The target is a PilZ domain-containing protein from Desulfobacterales.

Target sequence: MEKNKRRFTRIPFKVGARIDIKDQSYTVNEIFNLSIGGCLLPVSEKLKTGIKCLVRITLSEINDNIGVWVEGEVVRSENNLTAVKFTKIDPDSLFHLQNIIRYNAPDSIAIEEEIESHPGII

Starting minibinder: PRSLRAMVEVLSEREAEALSRRNPRFAEYYRVYRERGGGEGARLWVSIPEAQRVIRDTEAELARLQ

Predicted structure:
Amino acid sequence: MEKNKRRFTRIPFKVGARIDIKDQSYTVNEIFNLSIGGCLLPVSEKLKTGIKCLVRITLSEINDNIGVWVEGEVVRSENNLTAVKFTKIDPDSLFHLQNIIRYNAPDSIAIEEEIESHPGII
Amino acid sequence: PRSLRAMVEVLSEREAEALSRRNPRFAEYYRVYRERGGGEGARLWVSIPEAQRVIRDTEAELARLQ
């Protein structure tokens, strides 16, 4: 059997993104392990586990309608990395998130099955 | 496939009203969409299954009239 430690397809995605927690914002220029269910953000500030956050991925500076807005929860923050699980999403954002994964993953057939069976919340 | 916003842009008012009666989360999305003119400042935060249902119902509504 192939290695099974990548149950959700995870991609690096070189994009401007922001994580908002209450009145604080942290901007990053790359997202690690972006999946339908979460992401890993290179945020140097240590964030409290369990805190609610908003992750915004900017996909176009020209068309403000193109982007991902997803509500999440910090599940780990250490070593200048913050892991976020996704909990709620704007419907238009879900379409864009699925497309990001679909078009940047190495196995498009497995991604289509993953999207259909795992709608993004872990 | 089109984004939800792109699909809503081509729905007629009658189609959007019909869908709103069947899907309360679509109704909320459509109201916010119109108030903001499609701007990013207004987002509807729903669970993933609810978001998927809004998308699927909108696709089905468009398909009925093609």

Every structure and outcome here is a model's prediction, not an experimental measurement.

## Trial 1: P1W/R2Q/R5S/A51M

The starting design is the first template, the best design so far. Its P1 rests on target F95, which R2 grazes. The R5 backbone hydrogen-bonds to target D92, and A51 sits against target P91 and L94. The variant is predicted to bind far less tightly than the template. No reliable pose emerges, so the cause stays open.

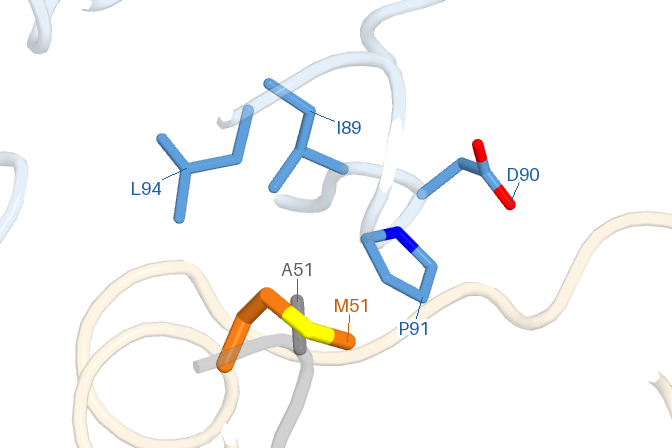
A51M beside target P91 and L94, with the old side chain gray, the new one orange and target residues blue. Here and below, any dashes link polar atoms that lie close in one sampled model; the text goes by what most predictions agree on, which may be fewer bonds.

## Trial 2: S3I/Y29M/S47V/I48M

Binder S3 and I48 lie against target F95 and L94 respectively. Y29 grazes target D90 and D92, and S47 brushes target T87 and K88. With these edits in place, the modelled binder appears to fall far short of the template. Its placement is too uncertain to single out an edit.

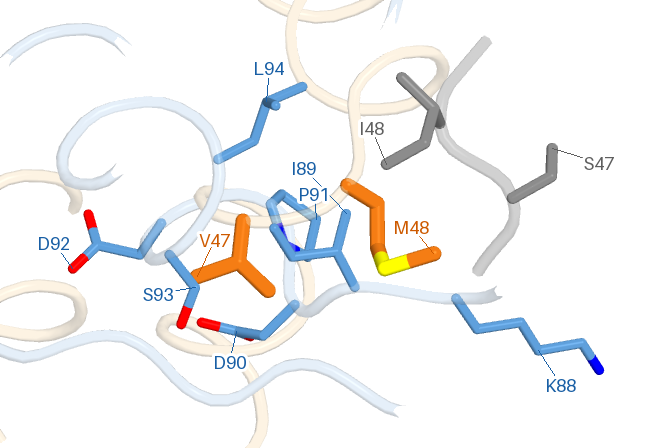
I48M and S47V laid onto the template's pose, near target K88, I89 and L94.

## Trial 3: R5L/E40R/A51M

Binder R5 bonds through its backbone to target D92, E40 has no steady partner, and A51 meets target P91 and L94. The predicted outcome is a loss of binding. M51 reaches target I89 and D90 as well, but backbone hydrogen bonds to target D90 and D92 disappear. The larger side chain may hold the two surfaces apart.

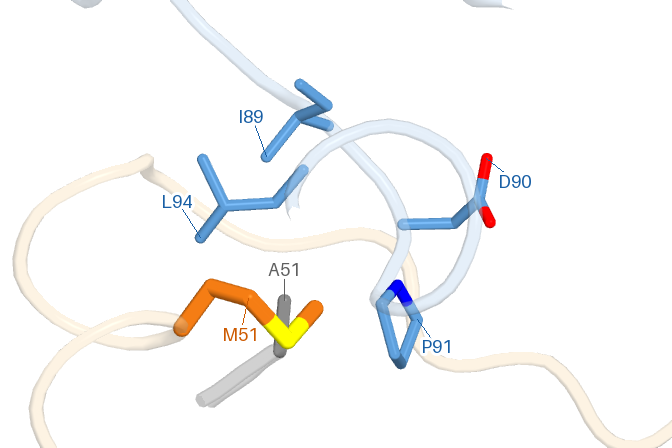
A51M beside target I89, D90, P91 and L94.

## Trial 4: P1S/R2M/L4M/V46I

Binder P1 and, faintly, R2 touch target F95. L4, in the first helix, meets target P91 and hydrogen-bonds to D92, while loop residue V46 pairs backbones with target I89. This variant is predicted to bind far more tightly and becomes the template.

M4 spans target P91, D92 and F95, and I46 keeps the backbone pairing while reaching P91. Binder M7, Y29 and V54 also gain contacts. Fuller nonpolar packing around the target's proline ring probably helps, though no edit is tested alone.

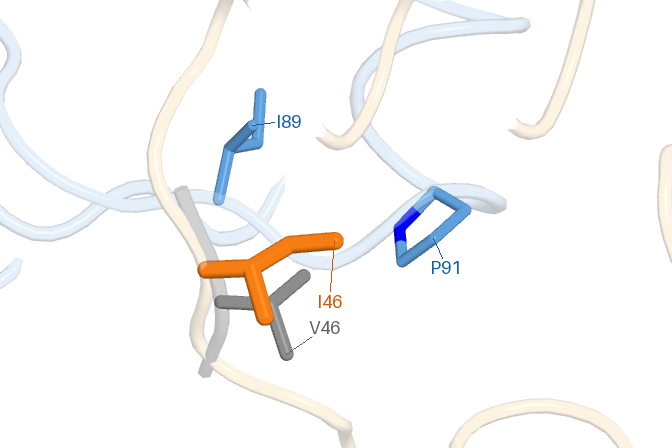
V46I beside target I89 and P91.

## Trial 5: V32L/A42V/W45M

Binder V32 and A42 have no lasting target contact, whereas loop residue W45 covers target strand residues L54, W69, V70, E71, K88 and I89. With these edits, the binder is expected to underperform the template by a wide margin. M45 gives up target L54 and W69 and gains D90, which V42 brushes. These contacts do not clearly explain the loss; extra bulk at positions 32 and 42 might disturb the binder's own fold.

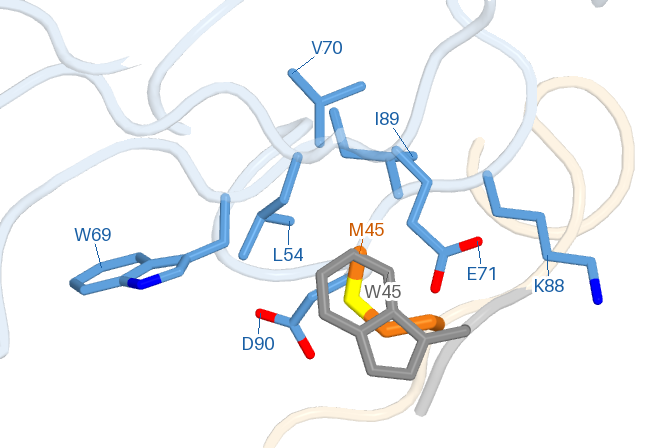
W45M among target L54, W69, E71 and K88.

## Trial 6: R5S/Y29V/I46E/I55Y

In the template, R5 forms a salt bridge with target D92, and Y29 hydrogen-bonds to it. I46 engages target I89 and P91, and I55 lies against target L94 and F95. The computed outcome is a large loss of binding, with no dependable pose. Burying a carboxylate at position 46 is one plausible cost, and removing partners of target D92 is another.

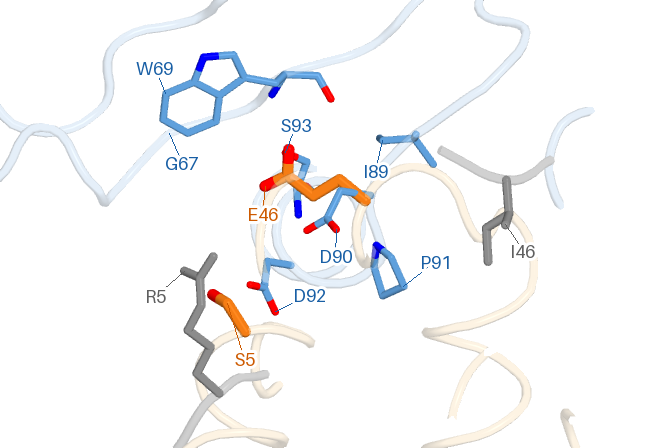
I46E and R5S laid onto the template's pose, near target I89, P91 and D92.

## Trial 7: Y29P/R43A/L44R/R56K

Binder Y29 touches target P91 and D92, and R43 lies along target W69 and D90. The L44 backbone bonds to target D90, and R56 bonds to the backbone of target E116. The variant is predicted to bind far less tightly than the template. It cannot be placed reliably, but proline, lacking an amide hydrogen, may disrupt the third helix.

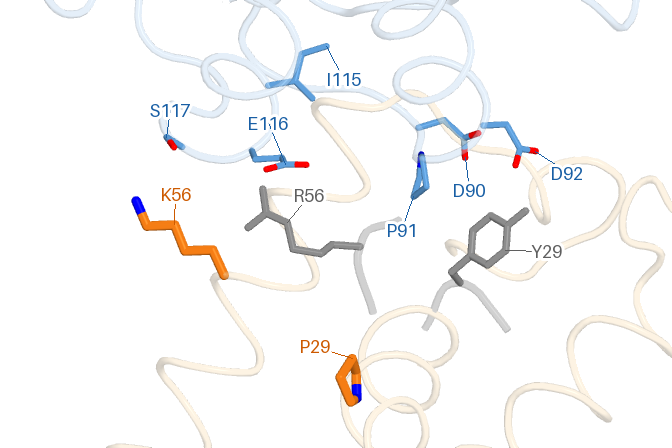
Y29P and R56K laid onto the template's pose, near target P91, D92 and E116.

## Trial 8: M4A/R5M/Y29N

Binder M4, R5 and Y29 converge on target D92, with M4 also covering target P91 and F95. With these edits in place, the modelled binder appears much weaker than the template and has no trustworthy pose. Shortening two side chains and removing a positive charge probably leaves this patch poorly covered.

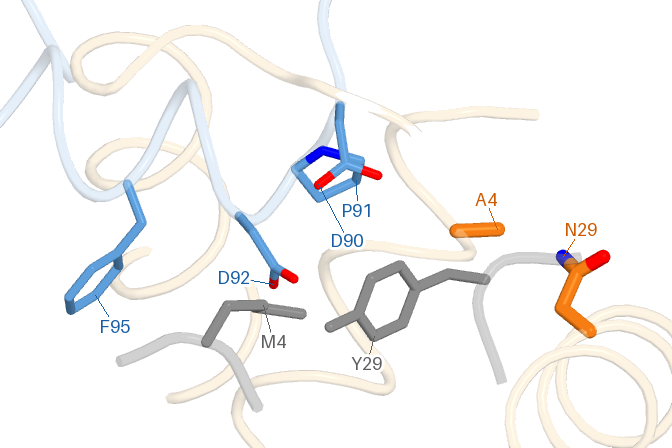
Y29N and M4A laid onto the template's pose, near target P91, D92 and F95.

## Trial 9: M4G/L44P/P49Q

Binder M4 covers target P91, D92 and F95, the L44 backbone bonds to target D90, and P49 rests on target P119. The predicted outcome is a large loss of binding. The new contacts are uncertain, but glycine offers no side chain and proline cannot donate a backbone hydrogen bond, so either could contribute.

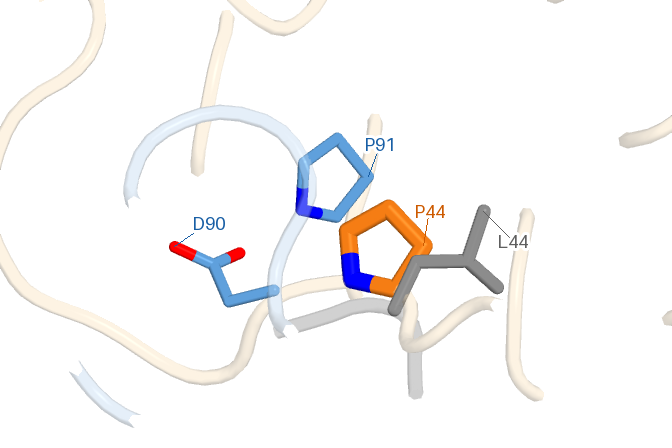
L44P beside target D90 and P91.

## Trial 10: R43V/P49I/I55L

Binder R43 contacts target W69 and D90. In the fourth helix, P49 meets target P119, and I55 meets target L94 and F95. The variant is expected to bind far less tightly than the template. No credible pose shows why, although valine may be too short to replace arginine along the target's tryptophan.

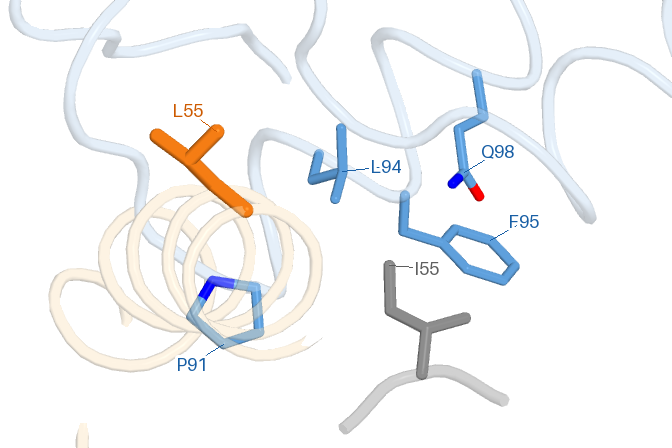
I55L laid onto the template's pose, near target L94 and F95.

## Trial 11: W45N/Q52E/V54L

Binder W45 spreads across the target's strands, Q52 touches target L94 and P119, and V54 touches target P91. With these edits, the modelled binder appears roughly to match the template, which is retained. N45 hydrogen-bonds to target E71, while binder E52 and L54 make only glancing contacts. The new bond, with regained backbone bonds to target D92, may offset the lost packing.

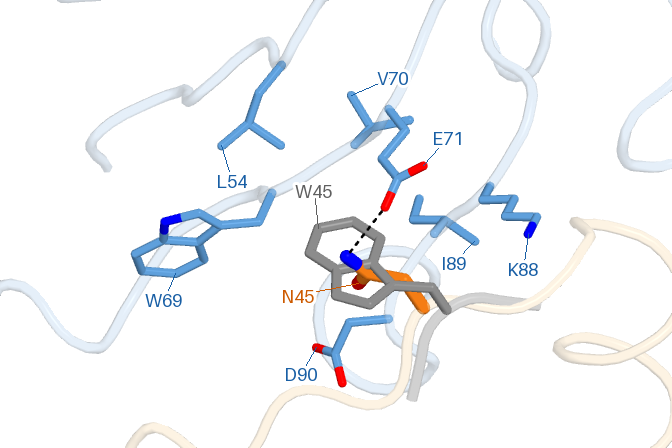
W45N among target W69, E71 and K88.

## Trial 12: M4L/R43Q/I55E

Binder M4 covers target P91, D92 and F95, R43 lies along target W69 and D90, and I55 meets target L94 and F95. The computed outcome is a large loss of binding. The pose shifts: E55 hydrogen-bonds to target Q98, L4 keeps only target P91, and the Q43 backbone bonds to target D90. Binder A51 leaves target P91 and L94. A charge at position 55 probably suits this nonpolar patch poorly.

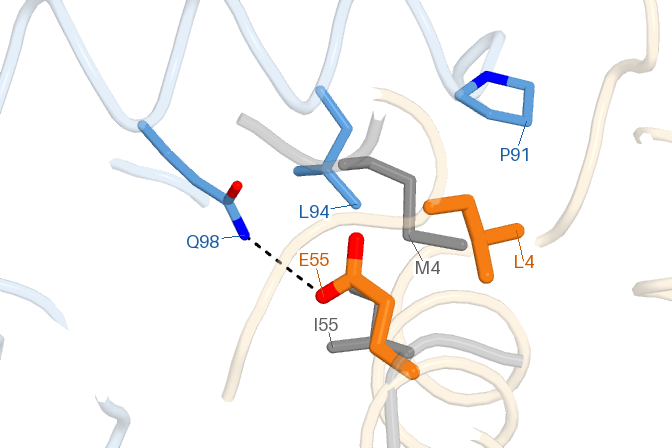
I55E and M4L near target P91, L94 and Q98, with the old binder laid onto the new pose.

## Trial 13: E15Q/W45M/I55L

Binder E15, in the second helix, has no steady target contact. W45 covers the target's strands, and I55 rests on target L94 and F95. This variant is predicted to bind more tightly and becomes the template.

Q15 stays free of the target, L55 keeps the same partners, and M45 lies over target V70, E71, K88, I89 and D90. The M4 and R5 backbones gain hydrogen bonds to target D92 as Y29 releases it, so better seating of the first helix may contribute. The losses in trials 5 and 10 now seem more likely to stem from the edits accompanying W45M and I55L.

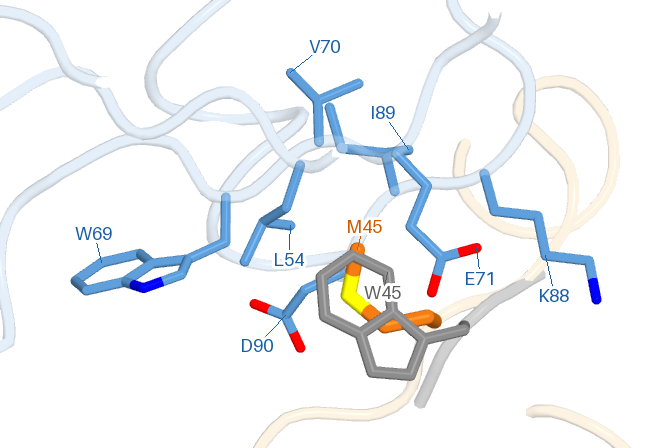
W45M among target V70, E71, K88, I89 and D90.

## Trial 14: M4I/R5K/Q52E

Binder M4 touches target P91 and D92, and R5 bonds to target D92 and the N65 backbone. Q52 hydrogen-bonds to the backbone of target I115. With these edits, the binder is expected to underperform the template. The new residues keep their packing but lose those polar bonds, as well as the backbone bond from position 4. Lysine may lack arginine's bridging reach, and glutamate cannot replace glutamine as a hydrogen-bond donor.

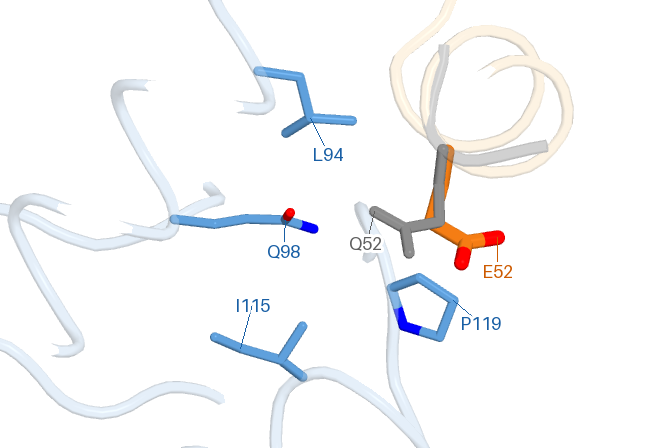
Q52E near target L94, I115 and P119.

## Trial 15: S1Q/M4L/E40P/M45E

Binder S1 grazes target F95, M4 meets target P91 and D92, E40 touches target N65, and M45 covers the target's strands. The predicted outcome is a loss of binding. Q1 settles on target F95, but L4 stops packing against target D92, P40 only brushes N65, and the R5 salt bridge breaks. E45 sits near target E71, where repulsion probably adds to the loss.

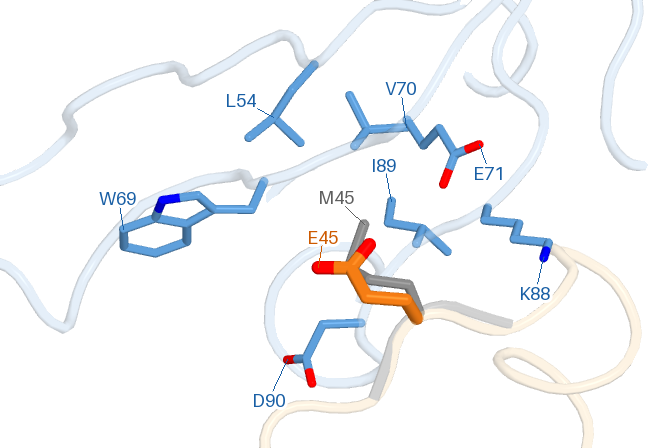
M45E near target W69, E71 and K88.

## Trial 16: M2K/Y29G/R56F

Binder M2 grazes target F95, Y29 rests on target P91, and R56 hydrogen-bonds to the backbones of target I115 and E116. The variant is predicted to bind far less tightly than the template. K2 still grazes F95, but G29 and F56 have no steady partners. Phenylalanine cannot supply arginine's hydrogen bonds, and glycine may also loosen the third helix.

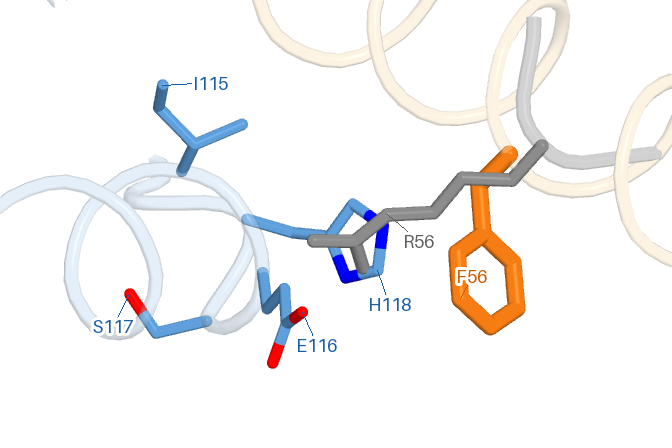
R56F near target I115 and E116.

## Trial 17: R43L/L44R/L55F

Binder R43 lies along target W69 and D90, the L44 backbone bonds to D90, and L55 meets target L94 and F95. With these edits, the modelled binder appears to fall far below the template. Both L43 and R44 make backbone bonds to target D90, but L43 misses W69. F55 keeps only target F95, and A51 also loses target L94, suggesting that the ring is too bulky here.

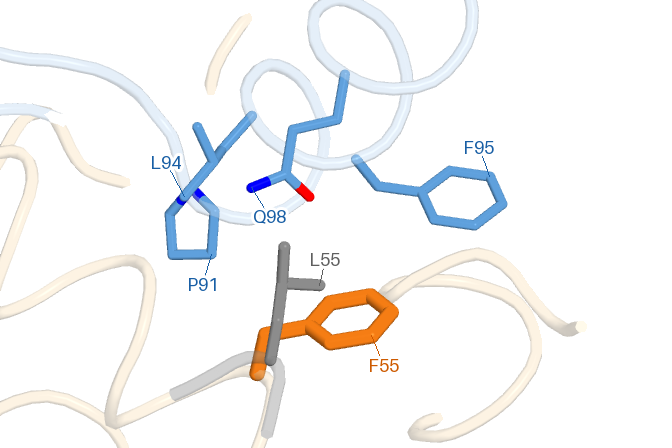
L55F near target P91, L94 and F95.

## What the target wants

The best design comes from trial 13. It carries P1S/R2M/L4M/E15Q/W45M/V46I/I55L and is predicted to bind far more tightly than the start, with a confidently modelled interface.

Final sequence: SMSMRAMVEVLSERQAEALSRRNPRFAEYYRVYRERGGGEGARLMISIPEAQRVLRDTEAELARLQ

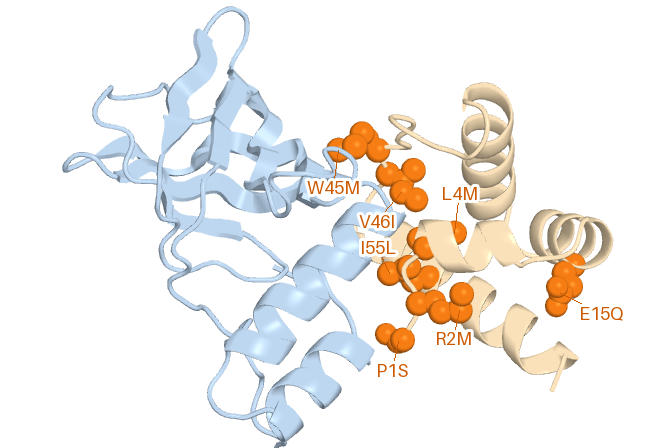
The final complex, with the target pale blue, the binder pale orange and side chains that differ from the start as orange spheres.

The predictions favor close nonpolar cover of target P91, L94 and F95: methionine at binder position 4, tyrosine at 29, isoleucine at 46, a small residue at 51 and leucine or isoleucine at 55. Around this patch they favor backbone hydrogen bonds from positions 4 and 5 to target D92, from 44 to D90 and from 46 to I89. Arginine suits position 5 beside target D92 and position 43 along target W69, while binder Q52 and R56 supply donors to the target backbone at I115 and E116. Position 45 is more permissive, accepting tryptophan, methionine or asparagine.

The predictions disfavor variants with acidic residues at 45, 46 or 55, aromatic rings at 55 or 56, very short side chains at 4, or proline at 29 or 44. Because every trial combines edits, each of these preferences remains an inference.